# Reading a minibinder interface with a Pseudomonas helix-turn-helix protein

The starting design was a 73-residue, three-helix minibinder that lay across the C-terminal helices of its target, a helix-turn-helix domain-containing protein from Pseudomonas.

Target sequence (possibly a single domain): QPKKGGLGSMHRLGELRHDEMTVAQNIRKAREAKGYTQDEAAARCGISLSMWKKYESGTNLPTADKIANLASGLGVSADEIIFESDQRSVPAELVALFKEITRLPEQDQAEIRRALKGHLMILHQQYM

Starting binder: SLAGMTRRERLERRAEEEVERRLRESGASPRNVELALKVVRLLYKALGLREVYREMVRTALERFFGIPVEEAQ

Predicted structure:
Amino acid sequence: QPKKGGLGSMHRLGELRHDEMTVAQNIRKAREAKGYTQDEAAARCGISLSMWKKYESGTNLPTADKIANLASGLGVSADEIIFESDQRSVPAELVALFKEITRLPEQDQAEIRRALKGHLMILHQQYM
Amino acid sequence: SLAGMTRRERLERRAEEEVERRLRESGASPRNVELALKVVRLLYKALGLREVYREMVRTALERFFGIPVEEAQ
């Protein structure tokens, strides 16, 4: 069962505006990296020029299917459109960090786990 | 920002101080202290992310600490 269904509607207004500007900036950057005009990029993505301008201005947030069209037409991943660059690195940084820790002797791993455990349980209950 | 740290920023600084203190008291190597602090900083950075990234962090915690996914809903 998906755990994350439907919660996007719970965004605060400020968070929605932030998300829209992030997506808009990423769309522009991807288009400019390819050297496309707005008209060329819109055509490649199957999106009207009018709507393209709304996406790049942050006036409208693309729906999930439009994000897929944008990613395909611009030759980037959906993550590159959705997330800021420092946000994209967090999952990879976690995996790399945990891999580094798990290669340590068990005594060192246990030491790190003990130091973090109480704090992580509070975070898990409060925010995760 | 605050003059002016947010509640989350204050919690992060306190967590770093407490984790470092516990590790120093146990005689932990500088490497282990650095790794633990990187975990703390990364977790607090993740709290500001959209829900999909929070789920990724939750999954990583479950793998590393054995916290059951089912109880998280």
């Amino acid at each position: 069962q998906p755990k994350k269904g439907g919660l996007g509607s719970m965004h605060r207004l400020g968070e929605l505006r932030h998300d829209e500007m992030t997506v808009a900036q990423n769309i522009r950057k991807a288009r400019e990296a390819k050297g496309y005009t707005q008209d060329e990029a819109a055509a490649r993505c199957g999106i009207s020029l009018s709507m393209w301008k709304k996406y790049e201005s942050g006036t409208n947030l693309p729906t999930a299917d439009k994000i897929a069209n944008l990613a395909s037409g611009l030759g980037v991943s959906a993550d590159e459109i959705i997330f800021e660059s420092d946000q994209r690195s967090v999952p990879a940084e976690l995996v790399a960090l945990f891999k580094e820790i798990t290669r340590l002797p068990e005594q060192d791993q246990a030491e790190i786990r003990r130091a973090l455990k109480g704090h992580l349980m509070i975070l898990h209950q409060q925010y995760m | 920002s605050l003059a002016g740290m947010t509640r989350r920023e204050r919690l992060e600084r306190r967590a770093e101080e407490e984790v470092e203190r516990r590790l120093r008291e146990s005689g932990a190597s500088p490497r282990n202290v650095e790794l633990a602090l990187k975990v703390v900083r990364l977790l607090y950075k993740a709290l500001g992310l959209r829900e999909v990234y929070r789920e990724m962090v939750r999954t990583a915690l479950e793998r590393f600490f054995g916290i059951p996914v089912e109880e998280a809903q």

Binder helices 2 and 3 covered a hydrophobic surface that included target Leu94, Phe98, Leu116 and Leu120. At one edge, binder Ser26, Arg31 and Asn32 made polar contacts with the acidic pair of target Asp108 and Glu111.

Nothing was measured in a lab, so every structure and outcome here is a computed prediction. Each round made substitutions in the best binder so far, called the template.

## Round 1: A36M

Benchmarked against the template, the A36M variant ranked far lower for predicted binding. Binder Ala36, on helix 2, had only grazed target Ile112 and Leu116, and with methionine there the binder could not be placed reliably. That left no trustworthy contacts to explain the drop, and the template stayed.

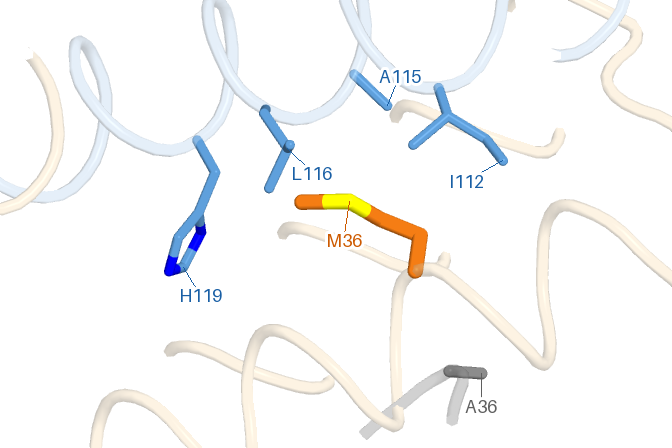
A36M near target Ile112, Ala115, Leu116 and His119, with the old side chain in gray, the new one in orange and target residues in blue. The close-ups each come from a single predicted structure, whose polar contacts are dashed; the discussion ignores those that don't recur across predictions.

## Round 2: L35R and E51Y

The binder bearing L35R and E51Y performed like the template in the prediction and was not kept. On helix 2, Leu35 had rested against target Glu100, Ile101 and Ile112, while arginine formed a salt bridge to Glu100 and lay against target Leu104 and Ile112. On helix 3, Tyr51 reached target Leu61, Ile67, Ile82 and the Pro62 backbone, where glutamate had had no stable partner. The binder also shifted and its Arg31 lost a salt bridge to target Asp108, perhaps offsetting those additions.

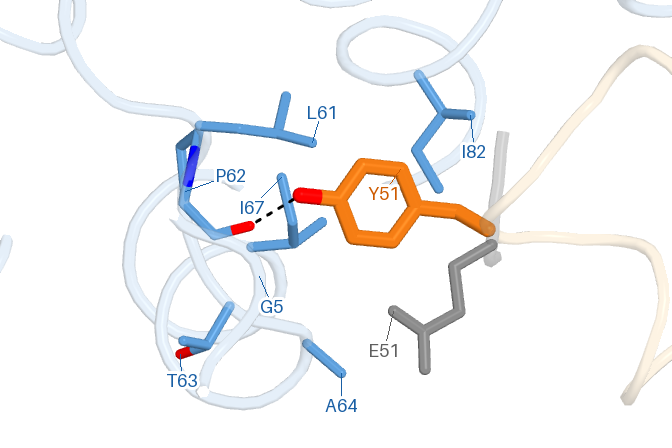
E51Y near target Leu61, Pro62, Ile67 and Ile82, with the old binder overlaid on the new pose.

## Round 3: L43F and L49D

L43F and L49D, applied together, yielded a tighter predicted binder, which became the template. Phe43 on helix 2 kept leucine's contacts with target Leu120 and Leu123 and added Leu94 as the binder repositioned. In the following loop, Asp49 only brushed target Gln87, whereas leucine had packed against Gln87 and Val90. The larger ring plausibly filled the hydrophobic surface better, but neither substitution was tested alone.

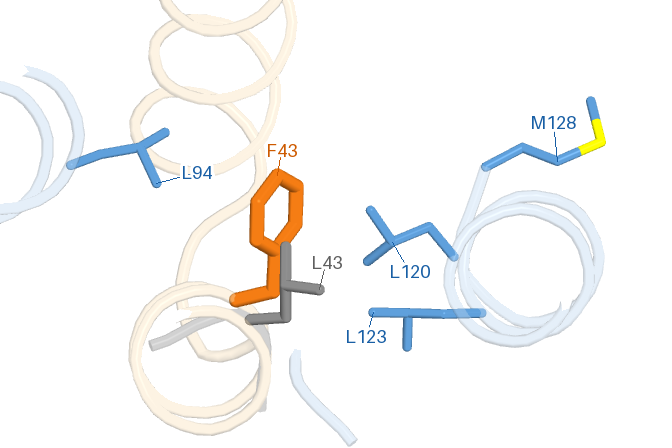
L43F among target Leu94, Leu120, Leu123 and Met128.

## Round 4: L47E

What L47E did, basically, was leave predicted binding as it was. Leu47, at the end of binder helix 2, had leaned on target Tyr127, while glutamate only skimmed that ring and target Gln87. The leucine contact seemed dispensable in this setting, and the template was retained.

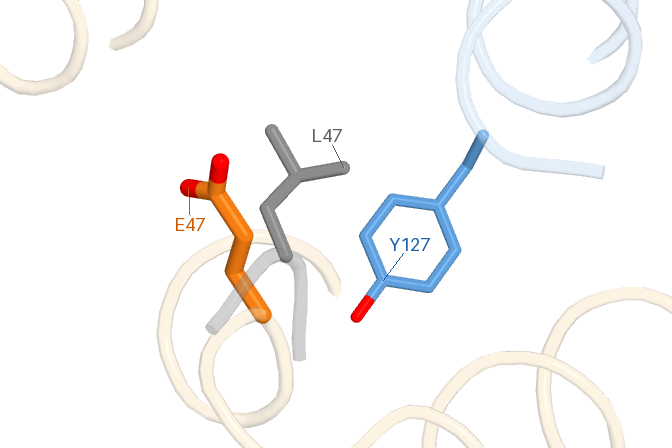
L47E beside target Tyr127, with the old binder overlaid on the new pose.

## Round 5: A36E

The flag on A36E was no real change in predicted affinity, so it was not carried forward. Glutamate kept alanine's contact with target Leu116, added Ala115 and hydrogen-bonded to His119, while binder Ala15 and Leu23 lost their packing. That looked like an even trade. It also suggested that size alone had not been methionine's problem at this position.

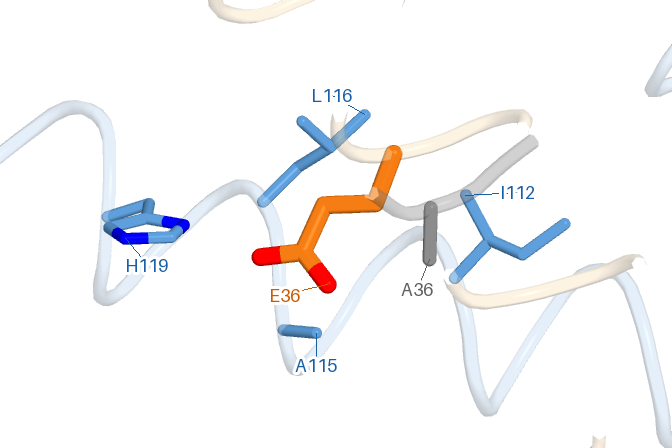
A36E near target Ile112, Ala115, Leu116 and His119.

## Round 6: L35K, Y44F, K45S and L47P

Introducing L35K, Y44F, K45S and L47P sharply lowered predicted binding and left no dependable model of the complex. The original helix 2 residues had contacted target Ile112, His119, Val90 and Tyr127, respectively, among others. Phenylalanine lacked the hydroxyl for hydrogen bonding to His119, and proline may have distorted the helix end, but the effects could not be separated. The set was dropped.

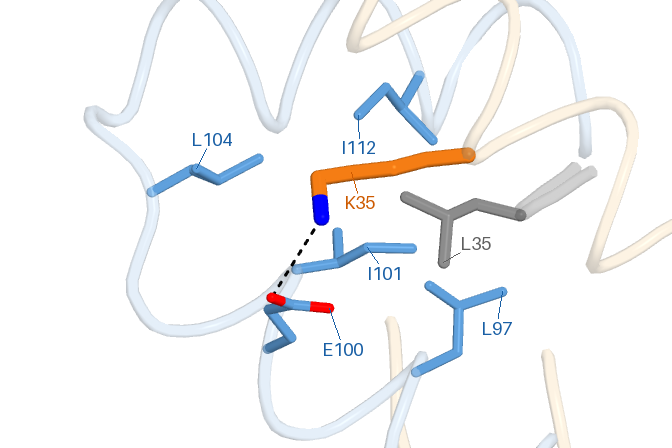
L35K near target Leu97, Glu100, Ile101 and Ile112.

## Round 7: V39I

Compared with the template, the V39I variant ranked about equally for predicted binding and was set aside. Val39, midway along binder helix 2, had touched target Phe98 and Leu116, and isoleucine extended that to Leu94 and Leu97. Meanwhile, target His119 lost its packing with binder Ala15 and its hydrogen bond with binder Tyr44, which may have cancelled any benefit.

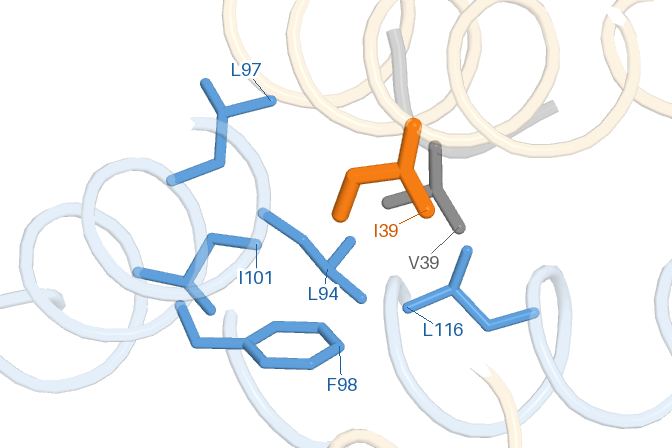
V39I near target Leu94, Leu97, Phe98 and Leu116, with the old binder overlaid on the new pose.

## Round 8: S26F, F43D, A60L and F64D

The binder bearing S26F, F43D, A60L and F64D badly underperformed the template in the prediction, with no credible placement, and was discarded. Binder Phe43 had sat against target leucines, binder Ala60 and Phe64 against target Phe98, and binder Ser26 had hydrogen-bonded to target Glu111. Burying charged aspartates in place of aromatic rings was a likely cost, though the other substitutions could have contributed.

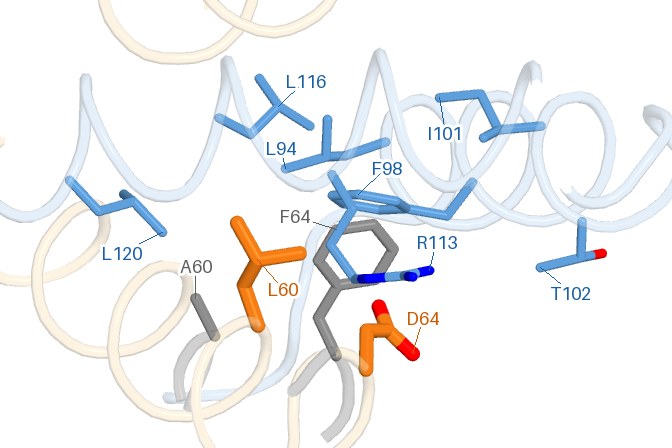
F64D and A60L near target Leu94, Phe98, Ile101 and Arg113.

## Round 9: R22K

R22K, applied to helix 1, yielded a binder predicted to be equivalent to the template, which stayed. Arginine had made only glancing contact with target Ala115, Gly118 and His119, and lysine made no consistent contact. Exchanging one positive side chain for another at the rim apparently mattered little.

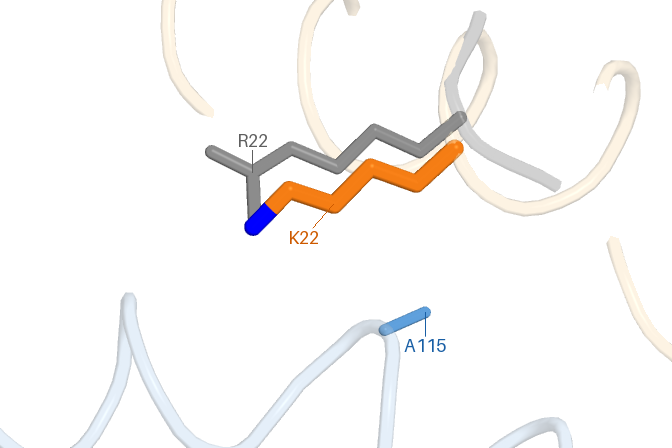
R22K near target Ala115, with the old binder overlaid on the new pose.

## Round 10: N32H, L47I, G48Y and T59W

The net effect of N32H, L47I, G48Y and T59W was to reduce predicted binding, so none was kept. On helix 2, His32 still lay against target Asp108 but lacked asparagine's hydrogen bonds to it and to Glu111. Binder Ile47 stayed on target Tyr127, and loop residue Tyr48 found no lasting partner. On helix 3, Trp59 spread over target Val90, Leu94, Val95 and Phe98, a patch threonine had hardly reached. The binder shifted, so the added bulk may have disturbed its fit.

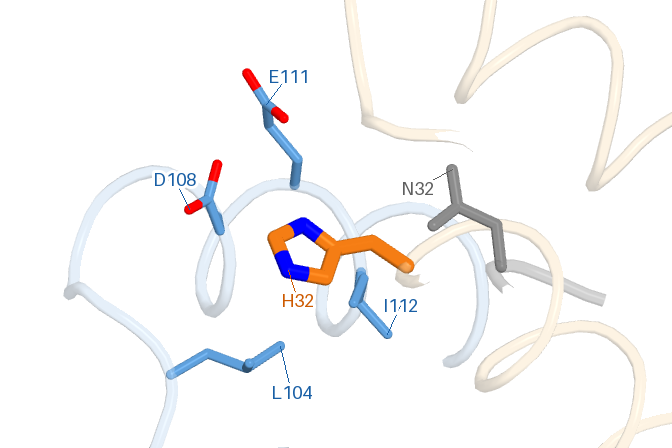
N32H near target Leu104, Asp108, Glu111 and Ile112.

## Round 11: V39A, L47F, G48P and Y53F

The call on V39A, L47F, G48P and Y53F was a predicted affinity gain, making this the new template. Binder Ala39 kept target Leu116 but gave up Phe98, and binder Phe47 remained on target Tyr127. Pro48 in the loop just grazed target Gln87, while Phe53 on helix 3 added target Tyr127 to its Leu123 contact. A smaller residue at 39 or a stiffer loop might have improved the seating, but this round alone could not tell.

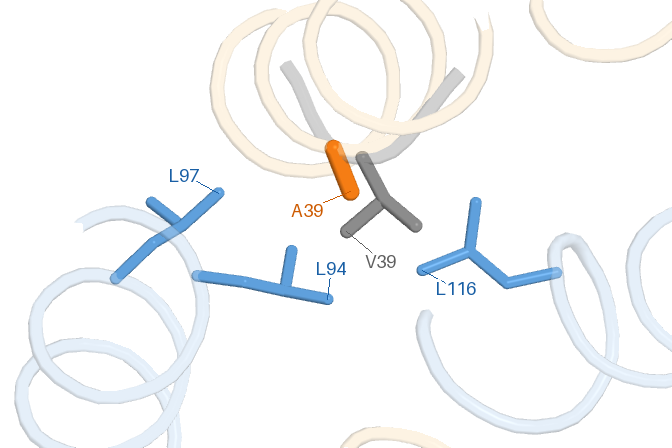
V39A near target Leu94, Leu97 and Leu116, with the old binder overlaid on the new pose.

## Round 12: N32Y, R54D, E55Q and F64Y

Introducing N32Y, R54D, E55Q and F64Y greatly lowered predicted binding, and the template stood. Binder Asn32 had hydrogen-bonded to the target's acidic pair. On helix 3, Arg54 had touched target Met128, Glu55 had touched target Pro91, and Phe64 had nestled among target Phe98, Ile101, Thr102 and Arg113. Crowding at 32 or a buried hydroxyl at 64 were plausible causes, but no reliable complex emerged to check them against.

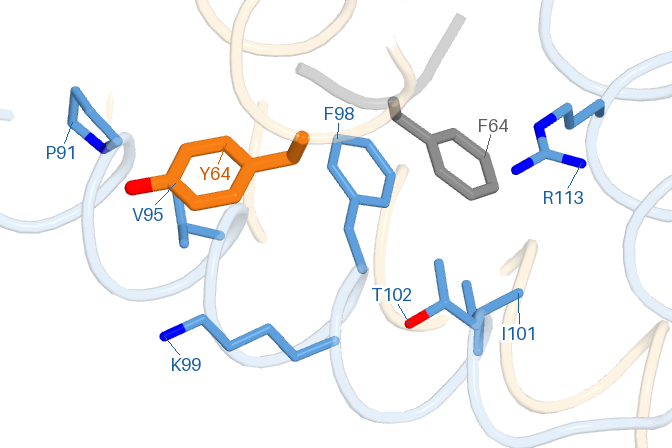
F64Y near target Phe98, Ile101, Thr102 and Arg113, with the variant overlaid on the earlier design's pose.

## Round 13: V52E and F53W

Set against the template, the variant with V52E and F53W ranked far lower for predicted binding and was rejected. Val52 on helix 3 had packed against target Gln87 and Arg88, whereas glutamate merely brushed target His18. Binder Trp53 kept target Leu123 and Tyr127, but the binder moved and its Lys45 lost a salt bridge to target Glu93. Either the new charge or the larger ring could have driven that movement.

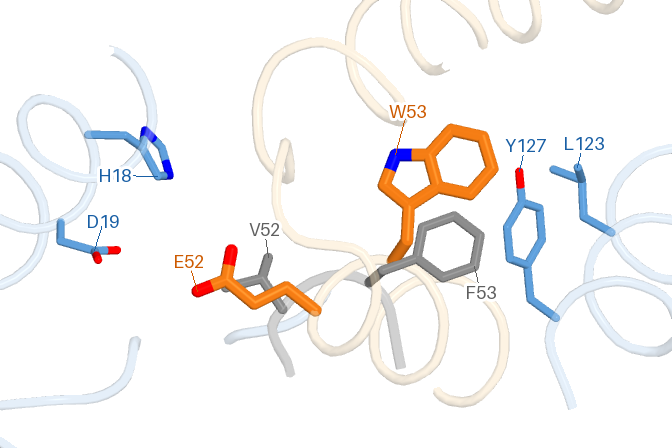
F53W and V52E near target His18, Asp19, Leu123 and Tyr127, with the old binder overlaid on the new pose.

## Round 14: F47L

The binder bearing F47L outperformed the template in predicted binding and replaced it. Both side chains rested on target Tyr127. Elsewhere, binder Phe53 gained target His124, while binder Arg31 and Leu61 lost contacts, so the interface offered no clear explanation. The reversal did suggest that round 11 had improved despite Phe47.

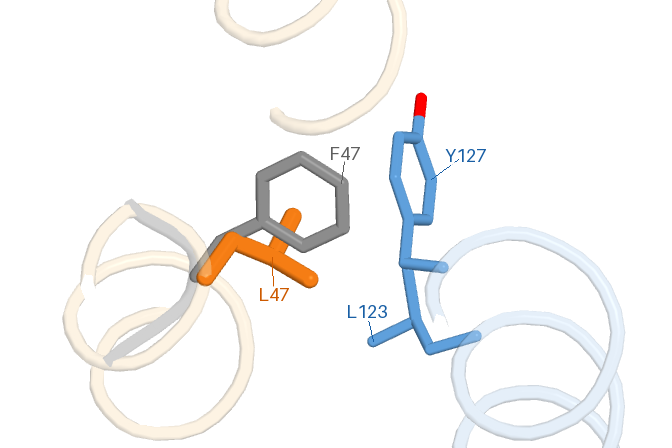
F47L beside target Leu123 and Tyr127, with the old binder overlaid on the new pose.

## Round 15: L11R and K45Y

L11R and K45Y, applied to this template, yielded a looser predicted binder and were not kept. Arg11 on helix 1 hydrogen-bonded to target Tyr127, which leucine had scarcely reached. Binder Tyr45 kept target Val90 but lost lysine's hydrogen bond to target Ser85 and salt bridge to Glu93. Losing that charge pairing was a reasonable explanation, although K45Y was not isolated.

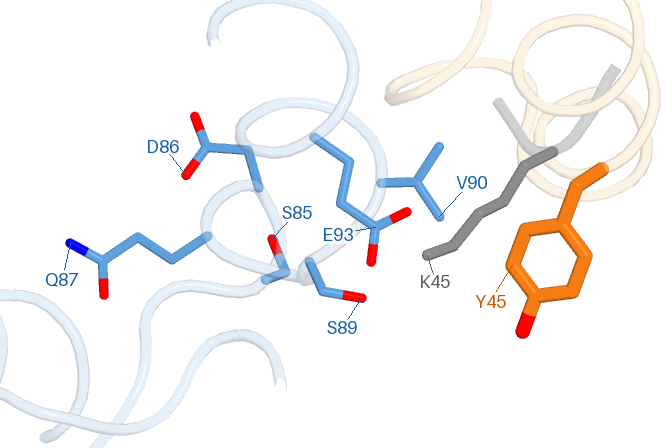
K45Y near target Ser85, Val90 and Glu93.

## Round 16: N32A and F65A

What N32A and F65A did, in essence, was leave predicted binding unchanged, so the template stayed. Binder Ala32 still touched target Asp108 and Ile112 but lost asparagine's hydrogen bonds. Binder Ser29 now hydrogen-bonded to Asp108, possibly compensating. On helix 3, Ala65 kept target Lys117 and gave up Arg113, Leu116 and Leu120, surprisingly with no evident net cost.

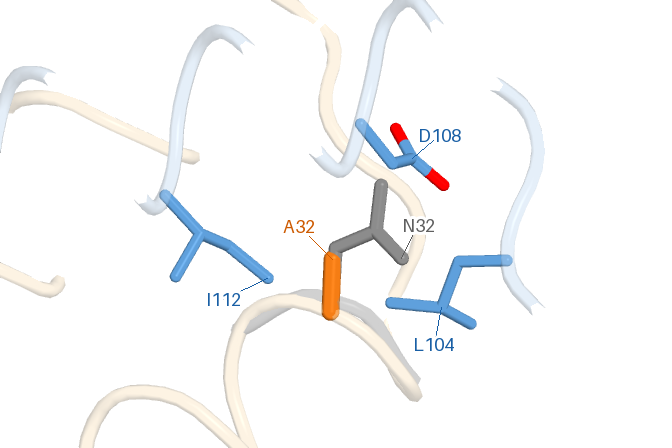
N32A near target Leu104, Asp108 and Ile112, with the old binder overlaid on the new pose.

## Round 17: S1A, Y44H, L47V and E55D

The verdict on S1A, Y44H, L47V and E55D was about the same predicted affinity, and the template was retained. The binder's first residue stayed clear of the target. Binder His44 kept target Leu123 and added packing and a hydrogen bond with His119. Binder Val47 held on to target Tyr127, while the shorter Asp55 largely withdrew from target Pro91. These changes seemed either minor or mutually offsetting.

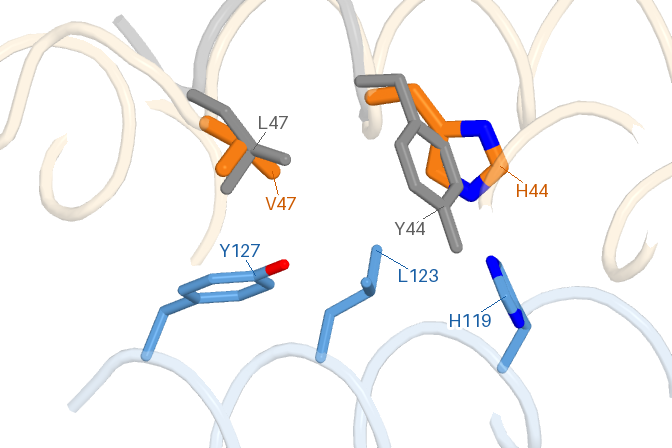
Y44H and L47V near target His119, Leu123 and Tyr127, with the old binder overlaid on the new pose.

## Round 18: A39V

Introducing A39V lowered predicted binding, so alanine stayed. Valine added target Leu97 and Phe98 to the Leu116 contact, but the binder shifted, and its Ala46, Val52 and Phe53 came away from target Val90, Gln87 and His124, respectively. This reversal isolated one part of round 11 and supported a contribution from Ala39. Since valine and isoleucine had tied earlier, alanine may have allowed a seating that neither branched residue did.

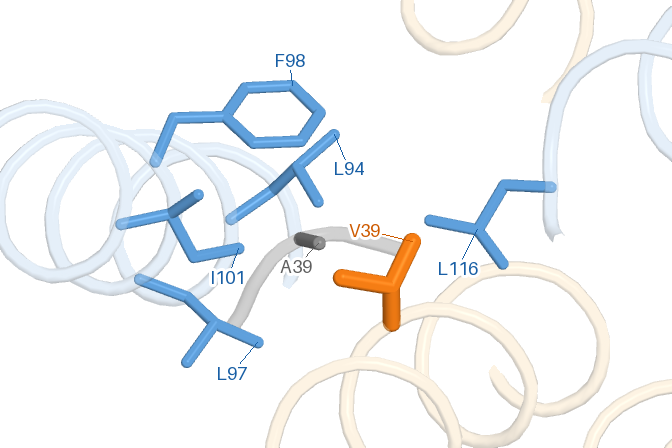
A39V near target Leu94, Leu97, Phe98 and Leu116.

## The best design

The round 14 template was the best overall. It carried V39A, L43F, G48P, L49D and Y53F, ranked far above the start for predicted binding, and had a confidently modelled interface.

Final binder: SLAGMTRRERLERRAEEEVERRLRESGASPRNVELALKAVRLFYKALPDREVFREMVRTALERFFGIPVEEAQ

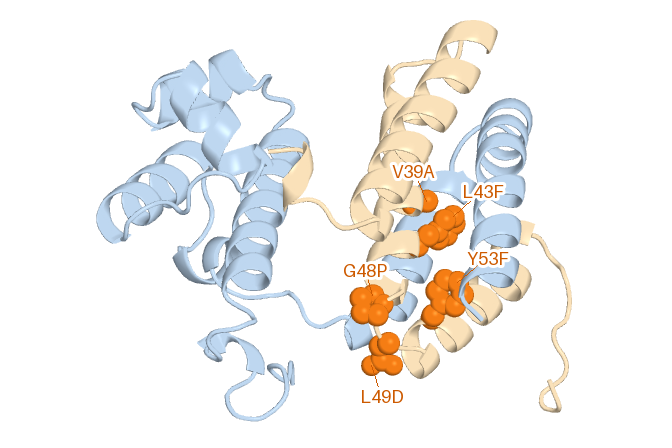
The whole final complex, with the target in pale blue, the binder in pale orange and side chains that differ from the start as orange spheres.

## What this target wants from a binder

The predictions favored a hydrophobic face on binder helices 2 and 3. In the best design, Phe43 spanned target Leu94, Leu116, Leu120 and Leu123, binder Phe53 met target Leu123 and His124, and binder Phe64 sat against target Phe98 and Ile101. Those rings were only ever changed alongside other residues. The cleanest evidence favored a small alanine over valine at binder position 39, and leucine over phenylalanine at the otherwise fairly tolerant position 47.

Around that core, the favored designs gave the target's acidic residues polar partners: binder Lys45 for target Glu93, and binder Ser26 and Asn32 for the Asp108 and Glu111 edge, although Asn32 appeared replaceable by alanine.

The predictions disfavored methionine at binder position 36. They also disfavored combinations that put aspartate at 43 and 64, tyrosine at 64, a ring at 32, an uncharged residue at 45, proline at 47, or glutamate at 52 with tryptophan at 53. Extra local contacts were a poor guide, since larger side chains often gained them while contacts elsewhere were lost.